Tuning a minibinder against a helical surface of an ATPase

The starting design was an 87-residue minibinder that rested its first and fifth helices, and the loop leading into the fifth, against helices of an ATPase. The target sequence may represent just one domain of that protein.

Target: MEIKTFGDLIDWTRQLHAHLAECLAHCANQHEEERAQMLLNYLSLHEAEMQRVIASFEGTASVNVLHTYVYDYLSHQPIRSHRTCDAPYSTLGADAICKEVLDFHDQAISLYRSLIGRAEIREAKELLETLLDLEEHEAMRLSRQTERMHDI

Starting binder: SVGVRVLVMFIKQLNDGQLERFKRLIRERIEDPEDAEEFIRLAEKLRNEGELTEEEYERLGRLNDKYFDDDGSSLIDFMIAVRAADR

Here is the predicted structure of the unmutated complex.
């Protein structure tokens, strides 16, 4: 997908969450350990919910916001683990699964923070701040989950 | 809430022995007997009838949020405990 506007970028991040949800569910079906299977399915539903919520914000955002160009976004590193099933989730232990999913959310947070600093339109900045809050909330939940998986 | 959706899918798949273990573990976890019995009532209805009303799903969601942590770890551990005897 070619990314030129805030709408393109938001849709791209939504698609990354959707693809991650599909990958986690697929890998849950292949995983042999019950705890990891349940974790992968749980995380898949979280990512699917993230995708749904982001889509809702896209649907209510003004056309002017969605068609605003994203200047200089190419100077930022792209999110690394964002293709279907690139991580070997079906073979990872619970701790490693949480860390990989958390890393994805940290990359999205970094991207949104960079874009907020460059947003000139108040409505675009507010939309990005809302999406950042969504990602940060999920990252905090994943961080607590990672700690509890490690401590067991 | 993602947690209640996970729980709903889990409850629907329980066999009779697992449902009885579910009820026992809920009574152990939830000290408030009114909340425990409401949780059990909703879970049993869902498993036996396959669905709840919208209001009943919301009530199950509030109970889930009250008694399981928001990071999913305690819910996952609970679900494993319910199924352990079948392994």
């Amino acid at each position: 997908m070619e990314i030129k506007t805030f709408g393109d970028l938001i849709d791209w991040t939504r698609q990354l969450h959707a693809h991650l949800a599909e990958c986690l569910a697929h890998c849950a079906n292949q995983h042999e350990e019950e705890r990891a299977q349940m974790l992968l399915n749980y995380l898949s539903l979280h990512e699917a919910e993230m995708q749904r919520v982001i889509a809702s914000f896209e649907g209510t955002a003004s056309v002017n916001v969605l068609h605003t160009y994203v200047y200089d976004y190419l100077s930022h590193q792209p999110i690394r683990s964002h293709r279907t099933c690139d991580a070997p989730y079906s073979t990872l232990g619970a701790d490693a699964i949480c860390k990989e999913v958390l890393d994805f959310h940290d990359q999205a947070i970094s991207l949104y923070r960079s874009l907020i600093g460059r947003a000139e339109i108040r409505e675009a900045k507010e939309l990005l701040e809302t999406l950042l809050d969504l990602e940060e909330h999920e990252a905090m939940r994943l961080s607590r989950q990672t700690e509890r998986m490690h401590d067991i | 809430s993602v947690g209640v959706r996970v729980l709903v899918m889990f409850i629907k798949q329980l066999n009779d022995g697992q449902l009885e273990r579910f009820k026992r573990l809920i009574r152990e976890r939830i000290e408030d007997p009114e909340d425990a019995e409401e949780f059990i009532r909703l879970a049993e209805k869902l498993r036996n009838e396959g669905e709840l009303t919208e209001e009943e799903y919301e009530r199950l969601g509030r109970l889930n949020d009250k008694y399981f942590d928001d990071d999913g770890s305690s819910l996952i551990d609970f679900m494993i405990a319910v199924r352990a005897a079948d392994r």

On binder helix 1, Val2 and Val6 lay against target Tyr42 and Leu45, while Arg5 paired with target Glu49. The binder's loop of Asp69, Asp70 and Asp71 faced target Arg141, Arg144 and Arg148. Helix 5 covered target Met38 and Leu39, with salt bridges from binder Asp77 to target Arg35 and from binder Arg83 to target Glu34.

All structures and binding changes here came from computation, not measurement. Each candidate was built on the best design so far and compared with it, and every swap was in the binder.

The first candidate, S73A, was predicted to leave binding about the same. Serine had rested against target Arg148, and alanine kept that contact while also reaching Met149. The hydroxyl seemed dispensable here, but the swap was not kept.

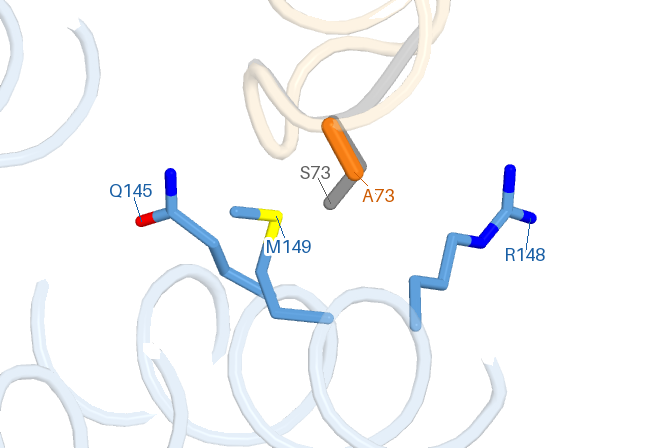
S73A beside target Gln145, Arg148 and Met149, with the old side chain in gray, the new one in orange and target residues in blue. Each close-up shows one of several predicted models, with close polar atoms joined by dashes; the text follows the consensus of the predictions, so the two can differ.

G72L, at the start of helix 5, was predicted to improve binding greatly. Glycine had offered a backbone hydrogen bond to target Tyr42. Leucine instead packed against Tyr42 and Gln145 and formed a main-chain hydrogen bond with Gln145, while binder Ile76 gained contact with target Arg35. The leucine probably filled space that glycine left empty, outweighing the loss of binder Asp69's salt bridge and Asp71's backbone hydrogen bonds. This became the best design so far.

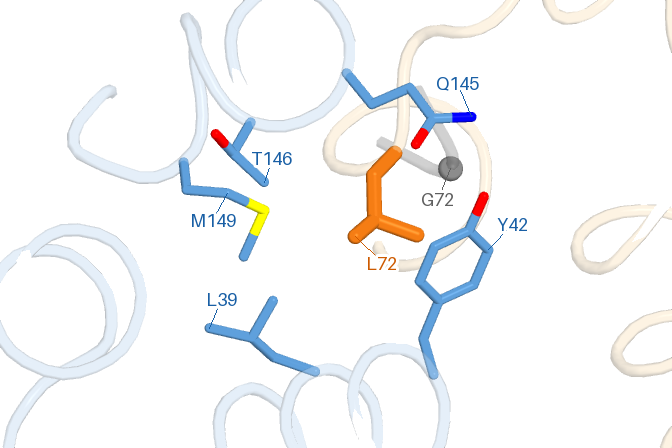
G72L among target Leu39, Tyr42, Gln145, Thr146 and Met149.

Farther along helix 5, I80Y came out far behind in the prediction. Isoleucine had touched target Glu34, Arg35 and Met38, whereas the tyrosine variant could not be placed reliably. The ring may have been hard to accommodate in this particular design, and isoleucine stayed.

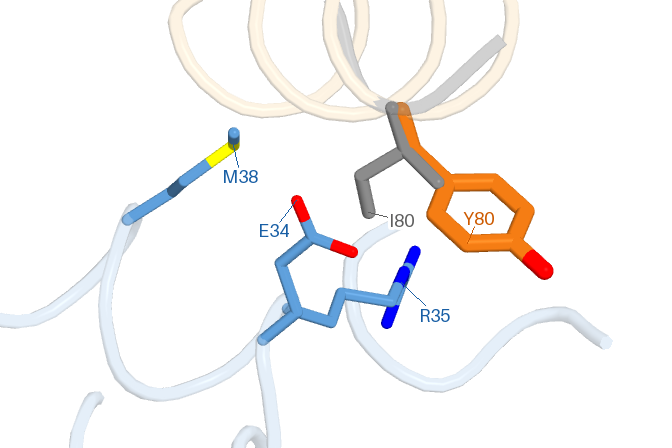
I80Y overlaid on the earlier pose, near target Glu34, Arg35 and Met38.

The loop swap D71T was expected to hurt badly. Aspartate had formed a salt bridge with target Arg148, which the uncharged threonine only grazed. Losing that charge pair was the likely cost, and the swap was dropped.

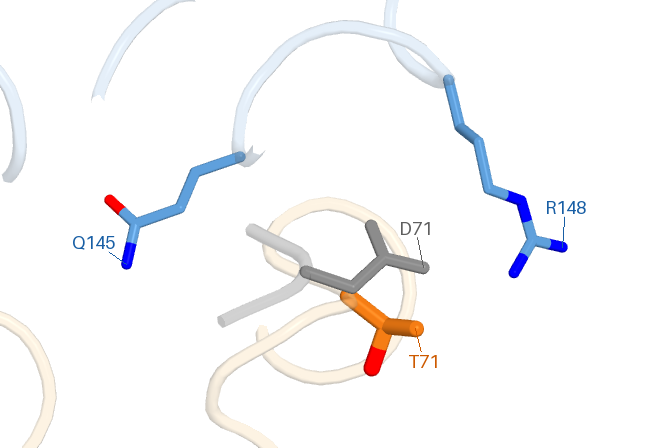
D71T next to target Gln145 and Arg148.

A candidate combining V2F, V6L, S73V and D77E was predicted to destabilize the complex severely. Before the swaps, both valines had touched target Tyr42, binder Ser73 had hydrogen-bonded to target Arg35, and binder Asp77 had paired with the same arginine. Afterward there was no dependable bound structure. Every replacement was larger, so crowding was plausible, but no single swap could be blamed. None was kept.

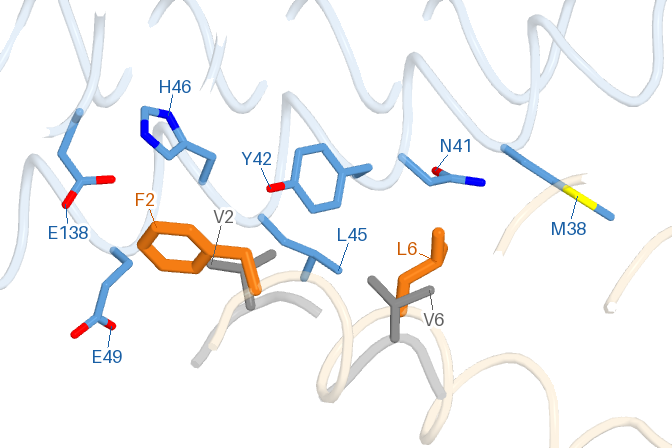
V2F and V6L with target Met38, Tyr42, Leu45, His46 and Glu49.

With S73G, predicted binding was essentially unchanged. Glycine gave up serine's hydrogen bond to target Arg35 and its packing against Arg148 and Met149, making only glancing contacts. The serine side chain apparently added little in this design, though it remained in place.

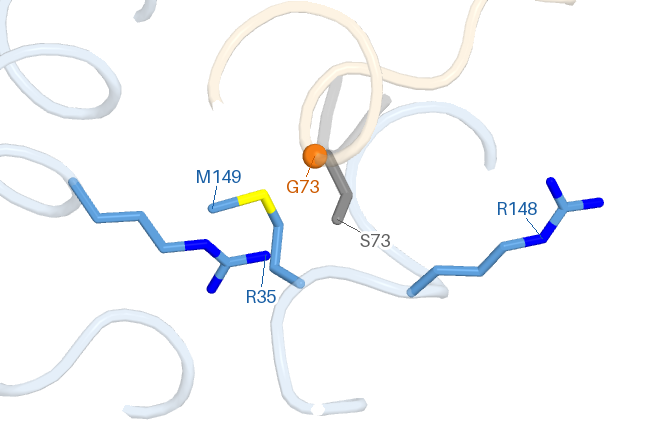
S73G near target Arg35, Arg148 and Met149.

Together, V4L, M9A, E54D and I80Y came out ahead in the prediction. Binder positions 4, in helix 1, and 54, in helix 4, had no lasting target contact before or after, and Ala9 lost methionine's faint touch on target Leu45. Tyr80 lay against target Glu34 and Arg35 but, unlike isoleucine, not Met38. Elsewhere, binder Leu72 reached target Met149 and binder Ile76 reached target Ile152. Since I80Y alone had fared poorly, its companions may have helped the helices settle around the ring, but their separate effects were unknown. All four were carried forward.

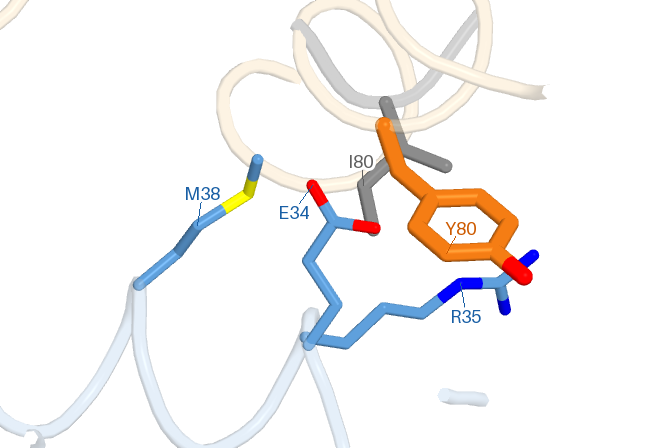
I80Y alongside target Glu34, Arg35 and Met38.

S73A, tried again on this new background, was predicted to impair binding sharply. Serine had been lying against target Arg148 and Met149, and the alanine variant found no convincing placement. The contacts did not explain why a previously neutral swap now mattered. Serine stayed, and the contrast suggested that tolerance in one design need not transfer to another.

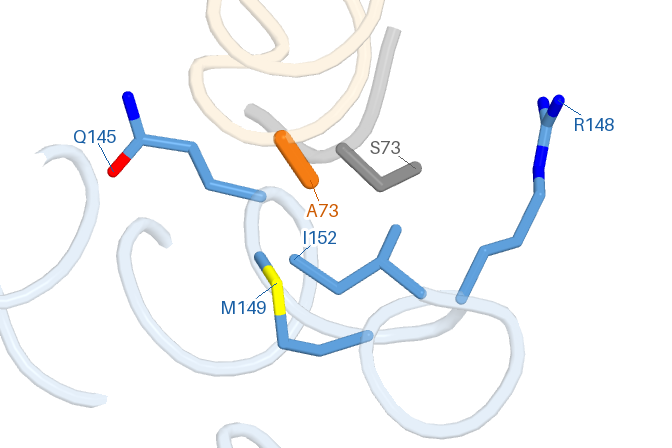
S73A overlaid on the earlier pose, with target Gln145, Arg148, Met149 and Ile152.

The set V2I, L72D, I76F and D77R fell far behind in the prediction and was discarded. No trustworthy pose emerged, leaving only the old contacts as a guide. L72D put a charge where leucine had met target Tyr42 and Met149, and D77R set a positive charge opposite target Arg35. I76F enlarged a residue already surrounded by target side chains, including Met38 and Leu39. Any of these could have contributed.

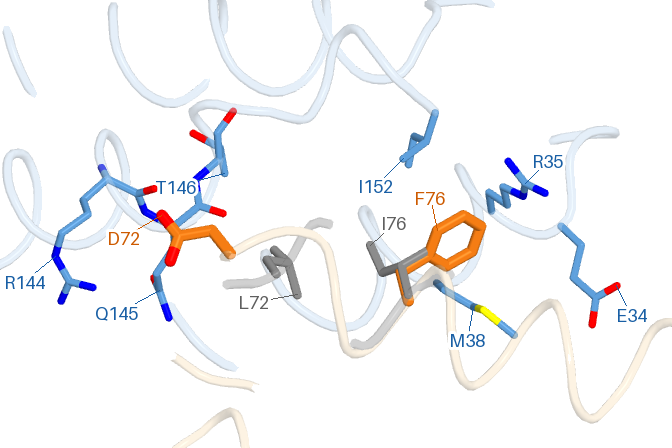
I76F and L72D overlaid on the earlier pose, near target Arg35, Met38, Gln145 and Ile152.

Combining D70P, M79S, Y80E and R83E was expected to hurt greatly. The original residues had bridged to target Arg144, covered Met38, leaned on Glu34 and Arg35, and paired with Glu34, respectively. The variant's position was uncertain, but placing new glutamates near target Glu34 may have caused repulsion on top of the lost charge pairs. The set was not adopted.

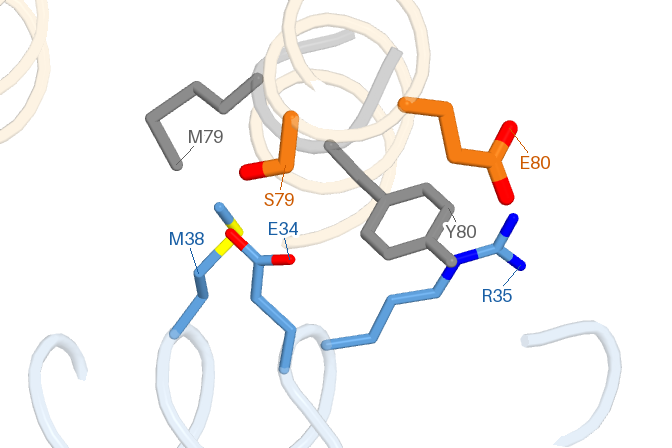
Y80E and M79S overlaid on the earlier pose, by target Glu34, Arg35 and Met38.

At the binder's N terminus, S1D was predicted to destabilize the complex markedly. Neither residue held a steady contact with the target, yet binder Val2 lost touch with target His46, and binder Asp71 lost its salt bridge to target Arg148. An indirect shift in how the binder sat was one possible cause. Serine was retained.

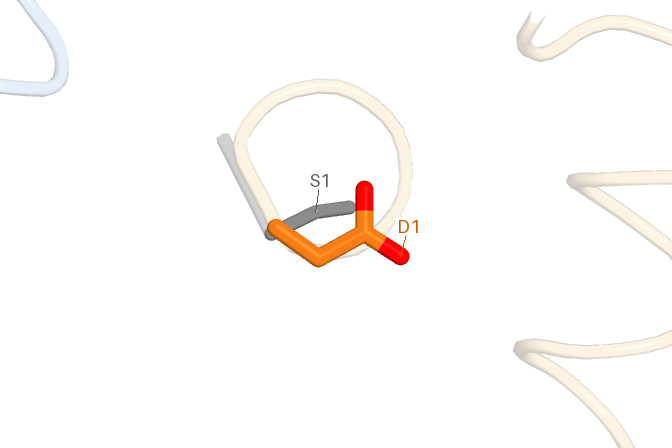
S1D with the old binder overlaid on the new pose and no target residue close enough to draw.

V6F, in helix 1, was predicted to improve binding. Valine had reached only target Tyr42, while phenylalanine spanned Met38, Tyr42 and Leu45, and binder Val2 regained contact with target Glu49. The aromatic ring probably covered this hydrophobic patch more fully. The swap joined the best design so far.

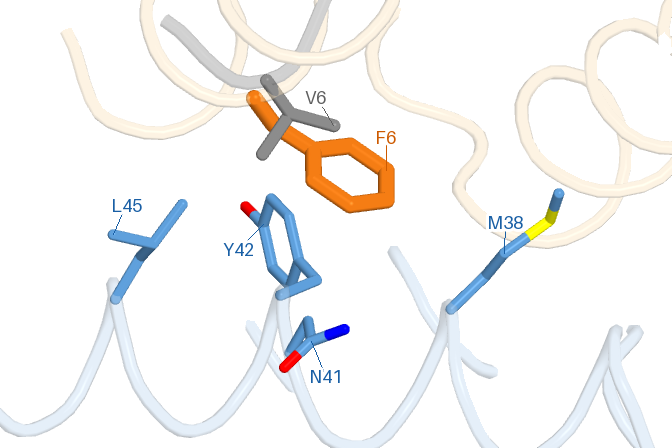
V6F beside target Met38, Asn41, Tyr42 and Leu45.

M79W, in helix 5, came out a long way behind in the prediction. Both side chains rested on target Met38, so the extra bulk found no new partner. Binder Asp70 traded target Arg141 and Gln145 for Arg144, and binder Ile76 lost target Met149, although binder Phe10 and Leu72 gained contacts. Tryptophan may have nudged the interface into a less favorable arrangement, and methionine stayed.

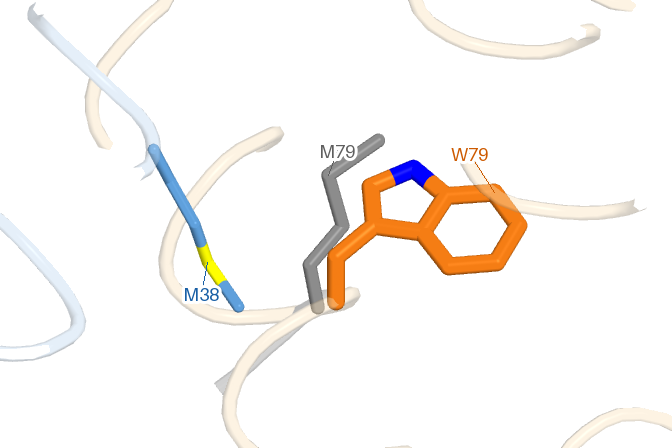
M79W next to target Met38.

D77P was predicted to impair binding severely and was set aside. Aspartate had paired with target Arg35, and the proline variant had no reliable docked position. Proline both removes the charge and tends to disrupt a helix, so either effect could have been responsible.

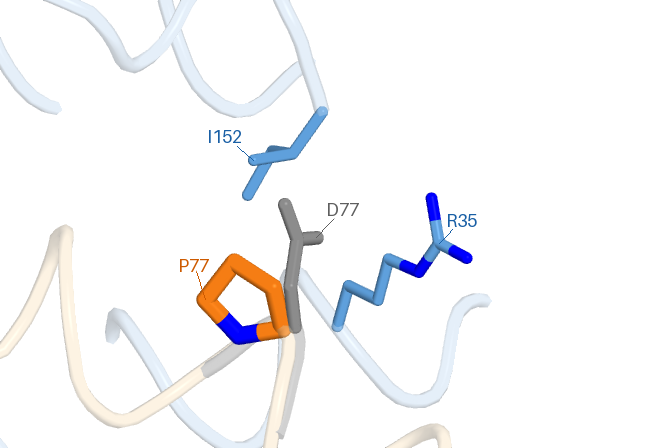
D77P overlaid on the earlier pose, near target Arg35 and Ile152.

A candidate carrying V2I, P33E, L72D and D77R was expected to hurt heavily. Binder Val2 had sat against target Tyr42, Leu45, His46 and Glu49, while Pro33, in helix 3, had no regular target partner. The variant could not be confidently placed and was dropped. Burying a charge at position 72 and reversing the one facing target Arg35 were again plausible causes, though neither was tested alone.

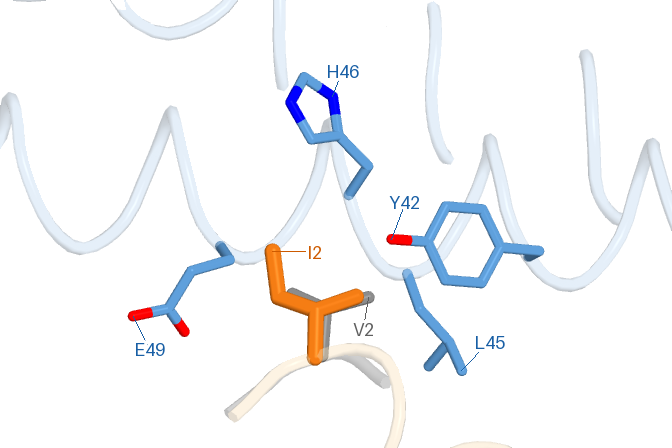
V2I overlaid on the earlier pose, with target Tyr42, Leu45, His46 and Glu49.

The combination of F10L, D70L, L72R and D77P was predicted to destabilize the complex greatly. Binder Phe10 had only brushed target Met38, but Asp70 had engaged target Arg141 and Gln145, Leu72 had nestled against target Tyr42 and Met149, and Asp77 had paired with target Arg35. No clear binding mode remained. Removing acids and adding an arginine probably suited this arginine-rich surface poorly, and none of the swaps was kept.

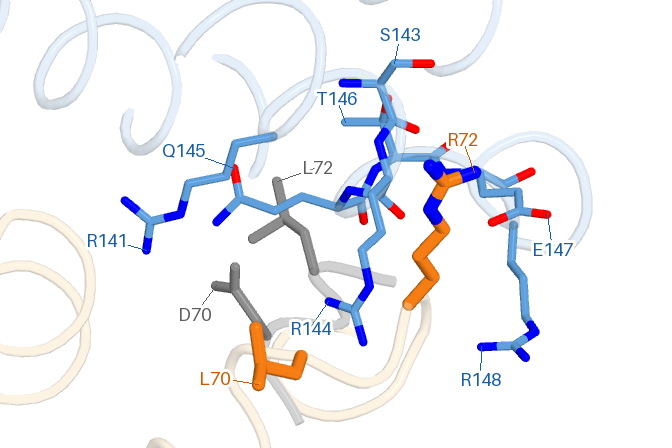
L72R and D70L overlaid on the earlier pose, near target Arg141, Arg144, Gln145 and Arg148.

The best design overall carried V4L, V6F, M9A, E54D, G72L and I80Y. It came out far ahead of the start in the prediction, with a confidently modelled interface.

Final binder: SVGLRFLVAFIKQLNDGQLERFKRLIRERIEDPEDAEEFIRLAEKLRNEGELTDEEYERLGRLNDKYFDDDLSSLIDFMYAVRAADR

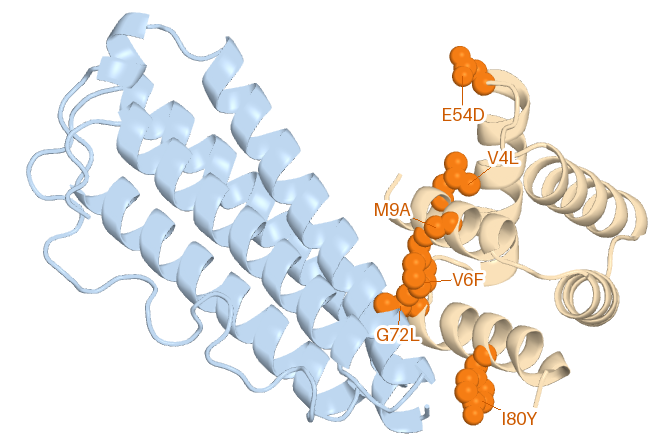
The whole final complex, with the target in pale blue, the binder in pale orange and side chains that differ from the start as orange spheres.

For this target, the predictions favored hydrophobic coverage of Met38, Tyr42, Leu45 and Met149. The clearest evidence was for leucine at binder position 72 and phenylalanine at position 6, each tested alone, with binder Val2, Ile76 and Met79 completing the packing. Around that center, the favored design matched the target's charges: acids at binder positions 70, 71 and 77 faced target Arg141, Arg148 and Arg35, and arginines at binder positions 5 and 83 faced target Glu49 and Glu34.

The predictions argued against removing the acid at binder position 71, putting proline at 77, tryptophan at 79 or aspartate at 1. Charged residues at 72 also fared poorly, though only in combinations. Tyrosine at 80 and alanine at 73 depended on the rest of the binder, so such swaps would be worth rechecking whenever the background changes.